# Designing a minibinder against an ERCC4 domain-containing protein

A tyrosine projects from a helix near the C-terminus of the target, an ERCC4 domain-containing protein from Desulfovibrionaceae. Its ring offers a broad surface for packing, and its hydroxyl can form hydrogen bonds.

Target sequence: MKIIVDSREQRPFDFEGYDAQVVKGALTAGDYSLAGLESLVAVERKELCDLVACLGRERDRFERELERLRGYEAAAVVIESPMAALELGEFRSALNPKAAYESVVAFMCRYRLTFYFAQDRRGAERFTFSFLRHYQRTIERRYQAVTKKAAA

Starting binder, an 89-residue minibinder: DKISENIIEALEILIESLEKAIGDEDKFKQLFRMIEEGFRFLLANIDDEEGAEKAIKVAEKLKEKFPDNEGIKEILKELQEVFEEFKKQ

This is the structural model for those sequences.
Amino acid sequence: MKIIVDSREQRPFDFEGYDAQVVKGALTAGDYSLAGLESLVAVERKELCDLVACLGRERDRFERELERLRGYEAAAVVIESPMAALELGEFRSALNPKAAYESVVAFMCRYRLTFYFAQDRRGAERFTFSFLRHYQRTIERRYQAVTKKAAA
Amino acid sequence: DKISENIIEALEILIESLEKAIGDEDKFKQLFRMIEEGFRFLLANIDDEEGAEKAIKVAEKLKEKFPDNEGIKEILKELQEVFEEFKKQ
Repeated sequence: MKIIVDSREQRPFDFEGYDAQVVKGALTAGDYSLAGLESLVAVERKELCDLVACLGRERDRFERELERLRGYEAAAVVIESPMAALELGEFRSALNPKAAYESVVAFMCRYRLTFYFAQDRRGAERFTFSFLRHYQRTIERRYQAVTKKAAA
Repeated sequence: DKISENIIEALEILIESLEKAIGDEDKFKQLFRMIEEGFRFLLANIDDEEGAEKAIKVAEKLKEKFPDNEGIKEILKELQEVFEEFKKQ
């Protein structure tokens, strides 16, 4: 599996120990995608502090990014934090934790996007690999269905 | 590899379906999108000269049927570049 990492990602996952090749590229949206499927699948990565900024000061910019991701066949936002950290206000901001939680839930509904709180960086890397792997398998099965239907 | 061979076979079938759909704009657009997506996935996953050559042959069939399509011309150009890359190895 060939994973595209956006060239602007400062500290990209290396996917060490996973059955993946990592290639740098330019992505229209998100931080990770698949080679040959860049317009169909994307994963956006956020640290908790980045997410909190996106729910407050950077909200308009973030919602424009979510609107772009909504146009993808498969997309997700992965957060390098437990949800509890957001709910308990374990971040450096005056943002109300209850409002932050409700904003995330509202965005999941409005943009039809998964926001996955992966506990930590290793969990976010694991989710990113697994999400992309299952999407590629879905694509492969789509073309397998074409050949199976023709043979019937 | 086996995935690439299956995609190439699927593309041949889809191209025939595309011809039959010329009078149906919505179906034609759906099939063409699937063909284009299949070629883009194939381009990124071709791992030898033989695979590239087979993909070029299928893309040439598509170009013969739709010679003025810019998307098809671009796909064929990219496949030829990949093929030449493998030839130098």

That tyrosine, Y143, lay between the binder's first two helices. Helix 1 followed the target's helix from E140 to A150, while helix 2 also reached target loop residues A35, L37 and L40. All structures and effects on binding described here were computed, not measured.

## Design 1: E9F

If tested, E9F should come out level with the running best, then the starting binder. Glutamate and phenylalanine both rested against target T147, so the larger ring found no new partner. E9 was kept.

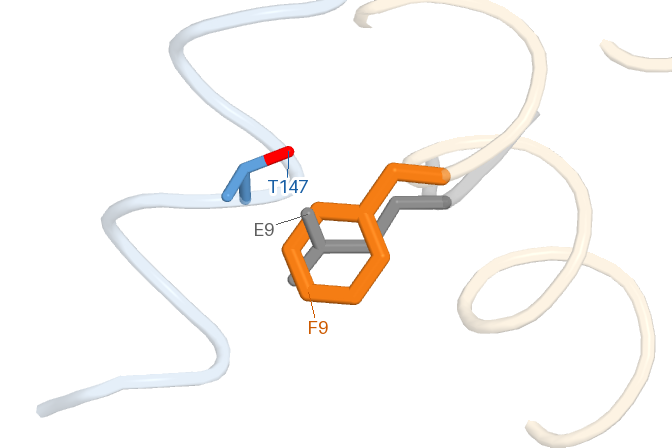
E9F beside target T147, with the old side chain gray, the new one orange and target residues blue. Dashes in these pictures mark polar contacts in a single prediction; the text goes by what most predictions agree on, which may be fewer bonds.

## Design 2: G38Y

The predicted affinity conferred by G38Y trailed that of the running best by far. The backbone of binder G38 had hydrogen-bonded to target Y143, but the variant could not be placed reliably. Glycine probably permitted a close approach that a bulky ring obstructed, and it was retained.

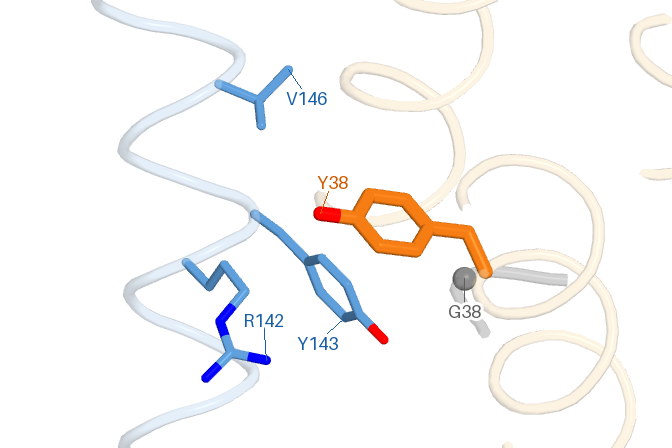
G38Y with target R142, Y143 and V146.

## Design 3: F41P

With F41P, the binder was predicted to bind less tightly. Its F41 had spanned target L37, Q136 and E140, whereas proline reached only L37. New contacts elsewhere, including binder R40 with target G36, apparently did not make up for the lost ring. The edit was dropped.

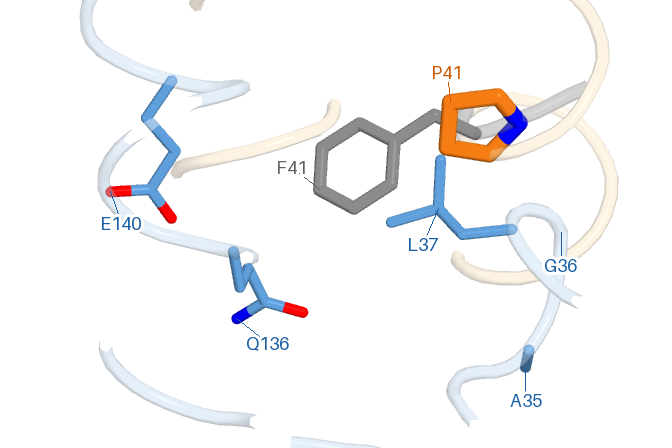
F41P with target A35, G36, L37, Q136 and E140.

## Design 4: F41L

For F41L, modelled binding worsened sharply, and F41 stayed. Leucine also touched only target L37, suggesting that hydrophobicity could not replace the ring's size and shape. The contacts did not explain why it fared worse than proline, which usually disturbs helices.

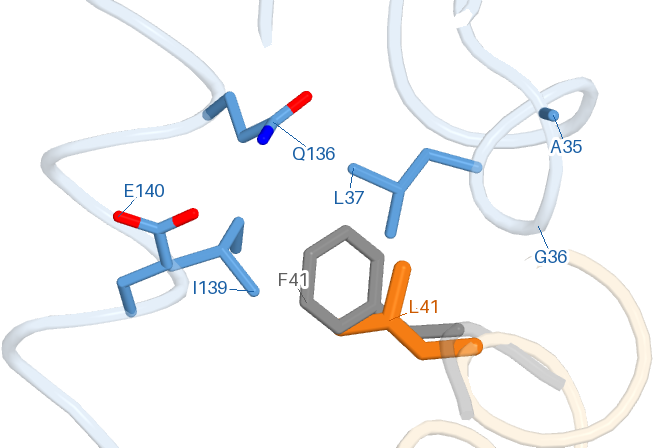
F41L with target L37, Q136, I139 and E140.

## Design 5: I7Q, A10L and L14G

If tested, I7Q, A10L and L14G together should fall far behind the running best. All three original residues had lain against target Y143, with A10 and L14 also meeting V146. No dependable pose emerged, and the set was discarded. Added polarity, crowding or a cavity could each have disrupted this hydrophobic face.

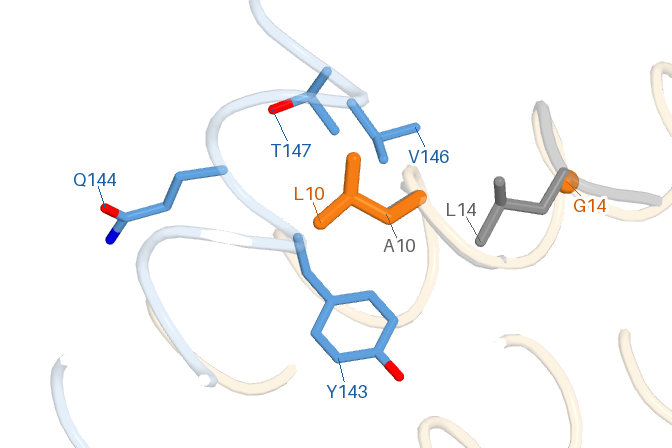
A10L and L14G laid onto the earlier pose, near target Y143 and V146.

## Design 6: A10V, M34F and A44L

The computed affinity with A10V, M34F and A44L trailed the running best by a wide margin. Binder A10 had adjoined target Y143 and V146, M34 had met R142 and Y143, and A44 had sat against A35 with its backbone bonded to K2. The variant's placement was uncertain. Enlarging three side chains may have overfilled the interface, and none was kept.

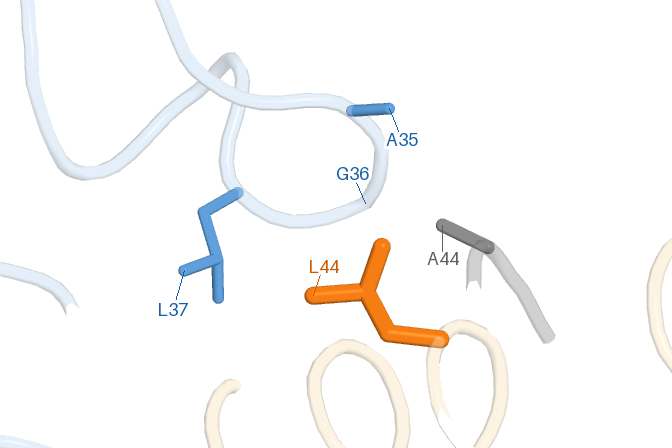
A44L with target A35, G36 and L37.

## Design 7: I7V

With I7V, the binder appeared in the model to bind about as tightly. Valine preserved the contact with target Y143, so the extra carbon of isoleucine seemed dispensable. The running best was unchanged.

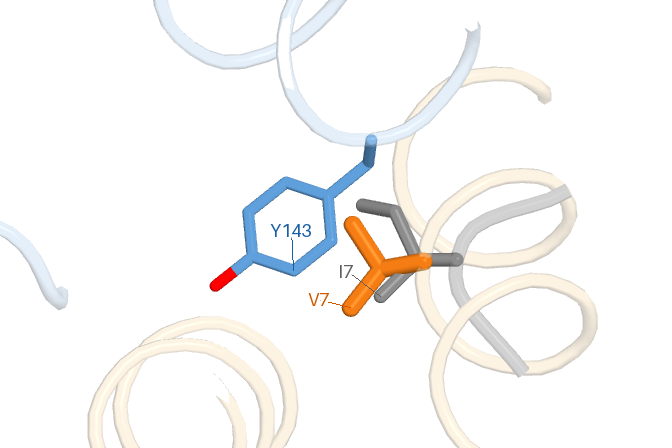
I7V beside target Y143.

## Design 8: N6L

For N6L, predicted binding improved. Binder N6 had touched target Q144 and hydrogen-bonded to T147. Leucine gave up that bond but nestled against E140, Y143 and Q144. Even polar residues have nonpolar carbon stems, and covering these along with the tyrosine probably outweighed the lost bond. This design became the running best, although binder F41 no longer reached target Q136.

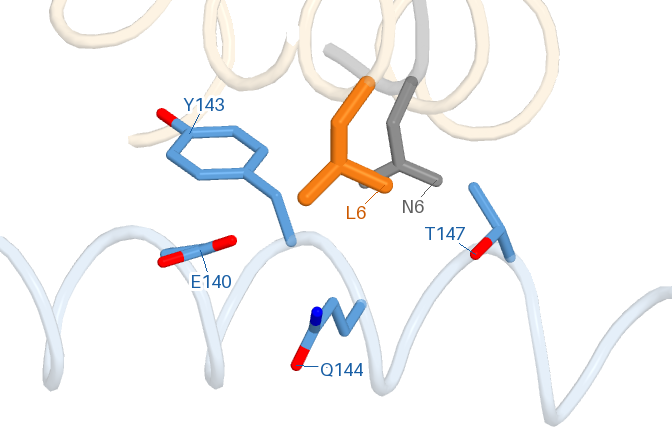
N6L with target E140, Y143, Q144 and T147.

## Design 9: L6A, I7M and I13V

If tested, L6A, I7M and I13V together should finish behind the running best. Alanine only grazed target Q144, losing E140 and Y143. Methionine still met Y143, while valine kept V146 and A150 but lost T147. Thinner packing along helix 1 was a likely cause, and the edits were abandoned.

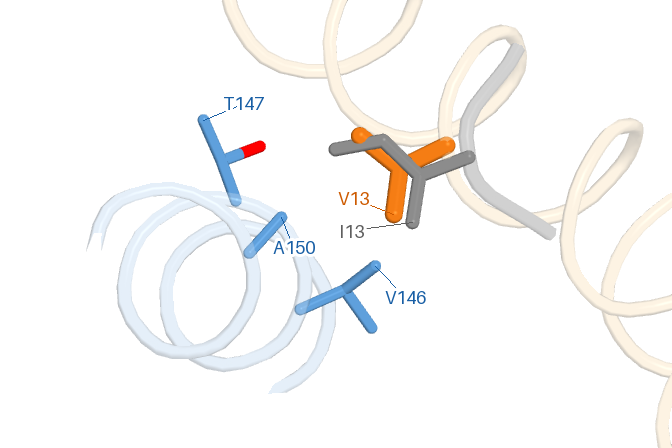
I13V with target V146, T147 and A150.

## Design 10: L14I, E37R and N45H

The expected affinity with L14I, E37R and N45H trailed that of the running best. Isoleucine retained target Y143 and V146. Arginine still touched target L40 and formed a salt bridge with E73, but approached the like charge of R142. Histidine leaned on target A35, replacing asparagine's hydrogen bond to that backbone. Repulsion or the lost bond may have outweighed the salt bridge, and the set was rejected.

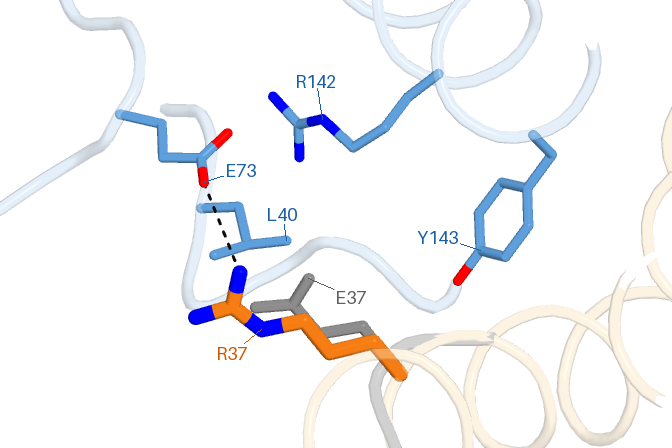
E37R with target L40, E73, R142 and Y143.

## Design 11: E37D, F41H and A44E

With E37D, F41H and A44E, the binder was predicted to bind far less tightly. The original residues had contacted target L40, L37 and A35, respectively, but the variant had no trustworthy pose. Polar replacements plausibly suited these nonpolar partners poorly. None was carried forward.

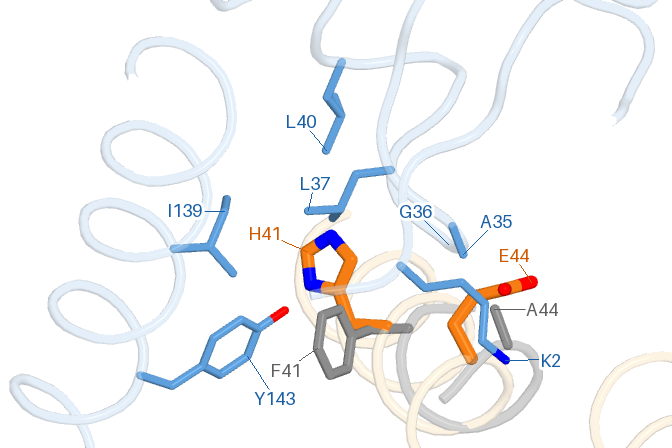
F41H and A44E laid onto the earlier pose, near target K2, A35, L37 and L40.

## Design 12: E9N, M34I and G38L

For E9N, M34I and G38L together, computed binding worsened greatly. Binder E9 had touched target T147, and the backbones of M34 and G38 had bonded to Y143. The variant's position could not be established, and it was set aside. The earlier G38Y result made crowding at binder position 38 a suspect, though the other edits may have contributed.

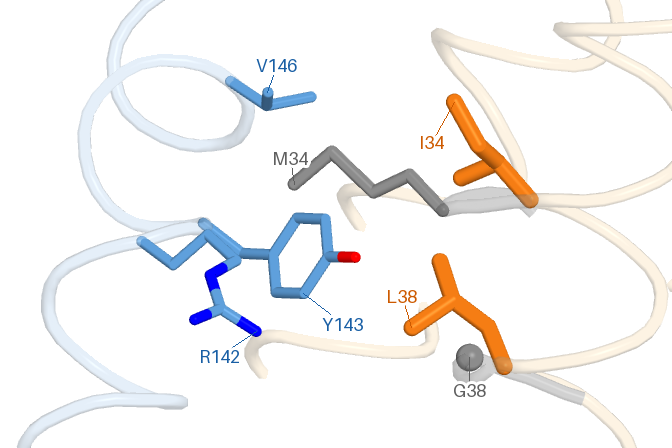
M34I and G38L with target R142, Y143 and V146.

## Design 13: L6N, E9Q and L14Y

If tested, L6N, E9Q and L14Y together should come out far behind the running best. The restored asparagine merely brushed target Q144 and T147, and glutamine scarcely reached T147. Tyrosine kept leucine's partners, target Y143 and V146, but binder M34 lost its packing against both. Undoing N6L probably explained part of the decline. The edits were not retained.

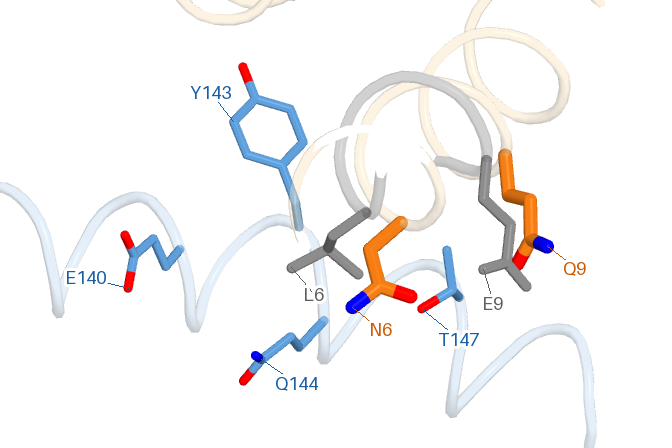
L6N and E9Q with target E140, Y143, Q144 and T147.

## Design 14: F41N

The modelled affinity conferred by F41N fell far short of the running best. Phenylalanine had covered target L37, whereas the asparagine variant could not be positioned with confidence. This again suggested a need for a large aromatic ring, and F41 remained.

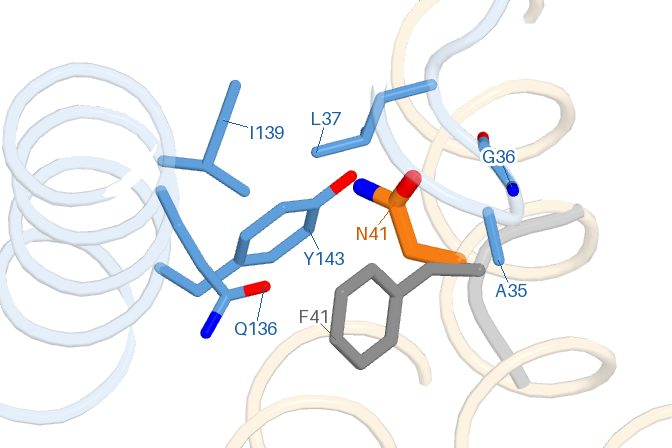
F41N laid onto the earlier pose, near target L37, Q136, I139 and Y143.

## Design 15: E37V, R40N and L43I

With E37V, R40N and L43I, the binder was predicted to bind more tightly. Valine replaced glutamate against target L40, giving that leucine a nonpolar partner. Binder R40 had hydrogen-bonded to target S39, whereas asparagine only skimmed G36. Binder position 43 made no lasting target contact with either residue, and F41 regained target Q136. The valine offered a plausible explanation, but no edit was isolated. All three entered the running best.

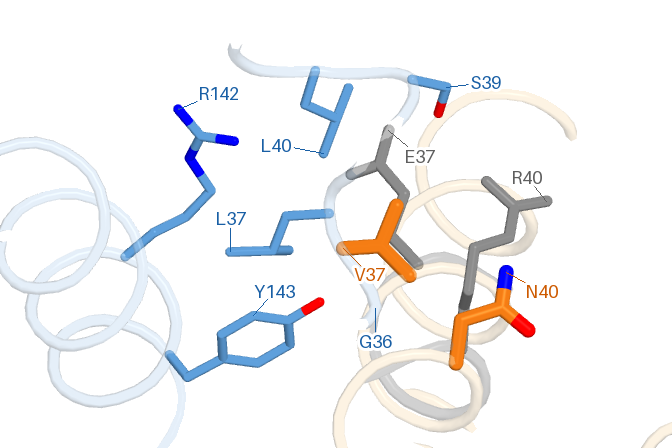
E37V and R40N with target G36, L37, S39 and L40.

## Design 16: E12Q, R33H and K87R

For E12Q, R33H and K87R together, predicted binding held about steady. Binder positions 12 and 87 had no persistent target contact before or after, and histidine lost only arginine's glancing contacts with target L40 and E73. These positions seemed peripheral, and the running best stood.

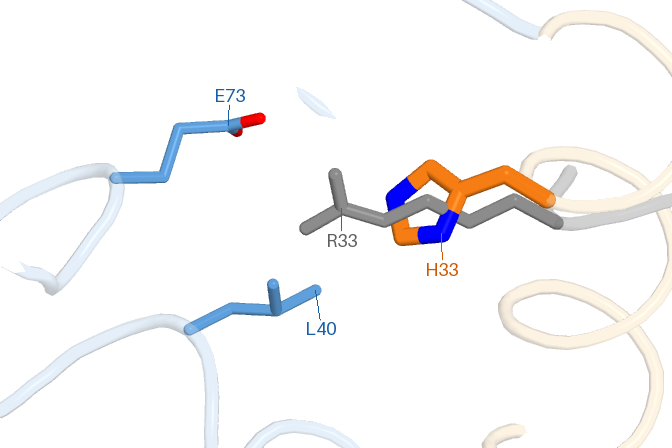
R33H with target L40 and E73.

## Design 17: A10V

If tested, A10V should rank behind the running best. Like alanine, valine touched target Y143 and V146, but binder L14 lost its contact with Y143. The branched side chain may have wedged the helices slightly apart, so A10 was kept.

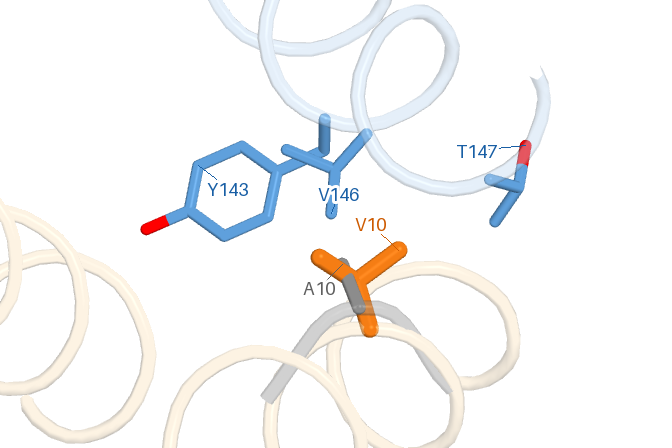
A10V with target Y143, V146 and T147.

## The final design

The best design overall was design 15, which carried N6L, E37V, R40N and L43I. It had a confidently modelled interface and was predicted to bind more tightly than the starting binder.

Final sequence: DKISELIIEALEILIESLEKAIGDEDKFKQLFRMIEVGFNFLIANIDDEEGAEKAIKVAEKLKEKFPDNEGIKEILKELQEVFEEFKKQ

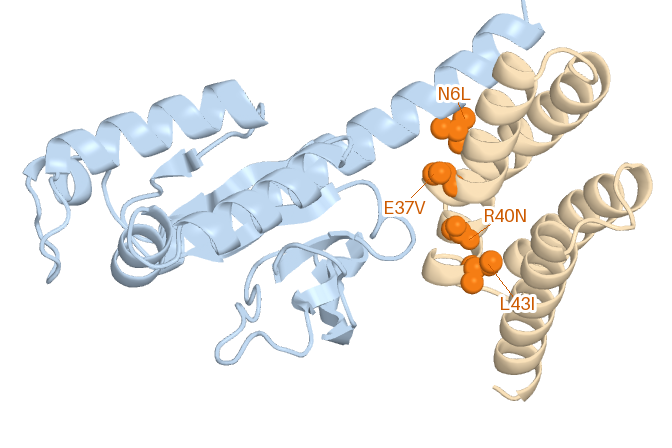
The final complex, with the target pale blue, the binder pale orange and side chains that differ from the start as orange spheres.

## What this target wants from a binder

The predictions favored a close hydrophobic fit around target Y143 and V146, supplied by binder L6, I7, A10, L14 and M34, with I13 extending toward target A150. Leucine was preferred to asparagine at binder position 6, and position 7 accepted isoleucine or valine. Small residues were favored at the tight spots: alanine at 10 and glycine at 38, whose backbone bonded to target Y143.

Toward the target's loops, the predictions favored phenylalanine at binder position 41 over every replacement tried. Evidence for valine at 37, alanine at 44 and asparagine at 45 came only from combined edits and was less certain. Binder positions 9, 12, 33 and 87 showed some tolerance.

The changes to avoid, by these predictions, were added bulk at binder positions 10 and 38, loss of the ring at 41 and, more tentatively, polar side chains within the hydrophobic face or positive charge near target R142.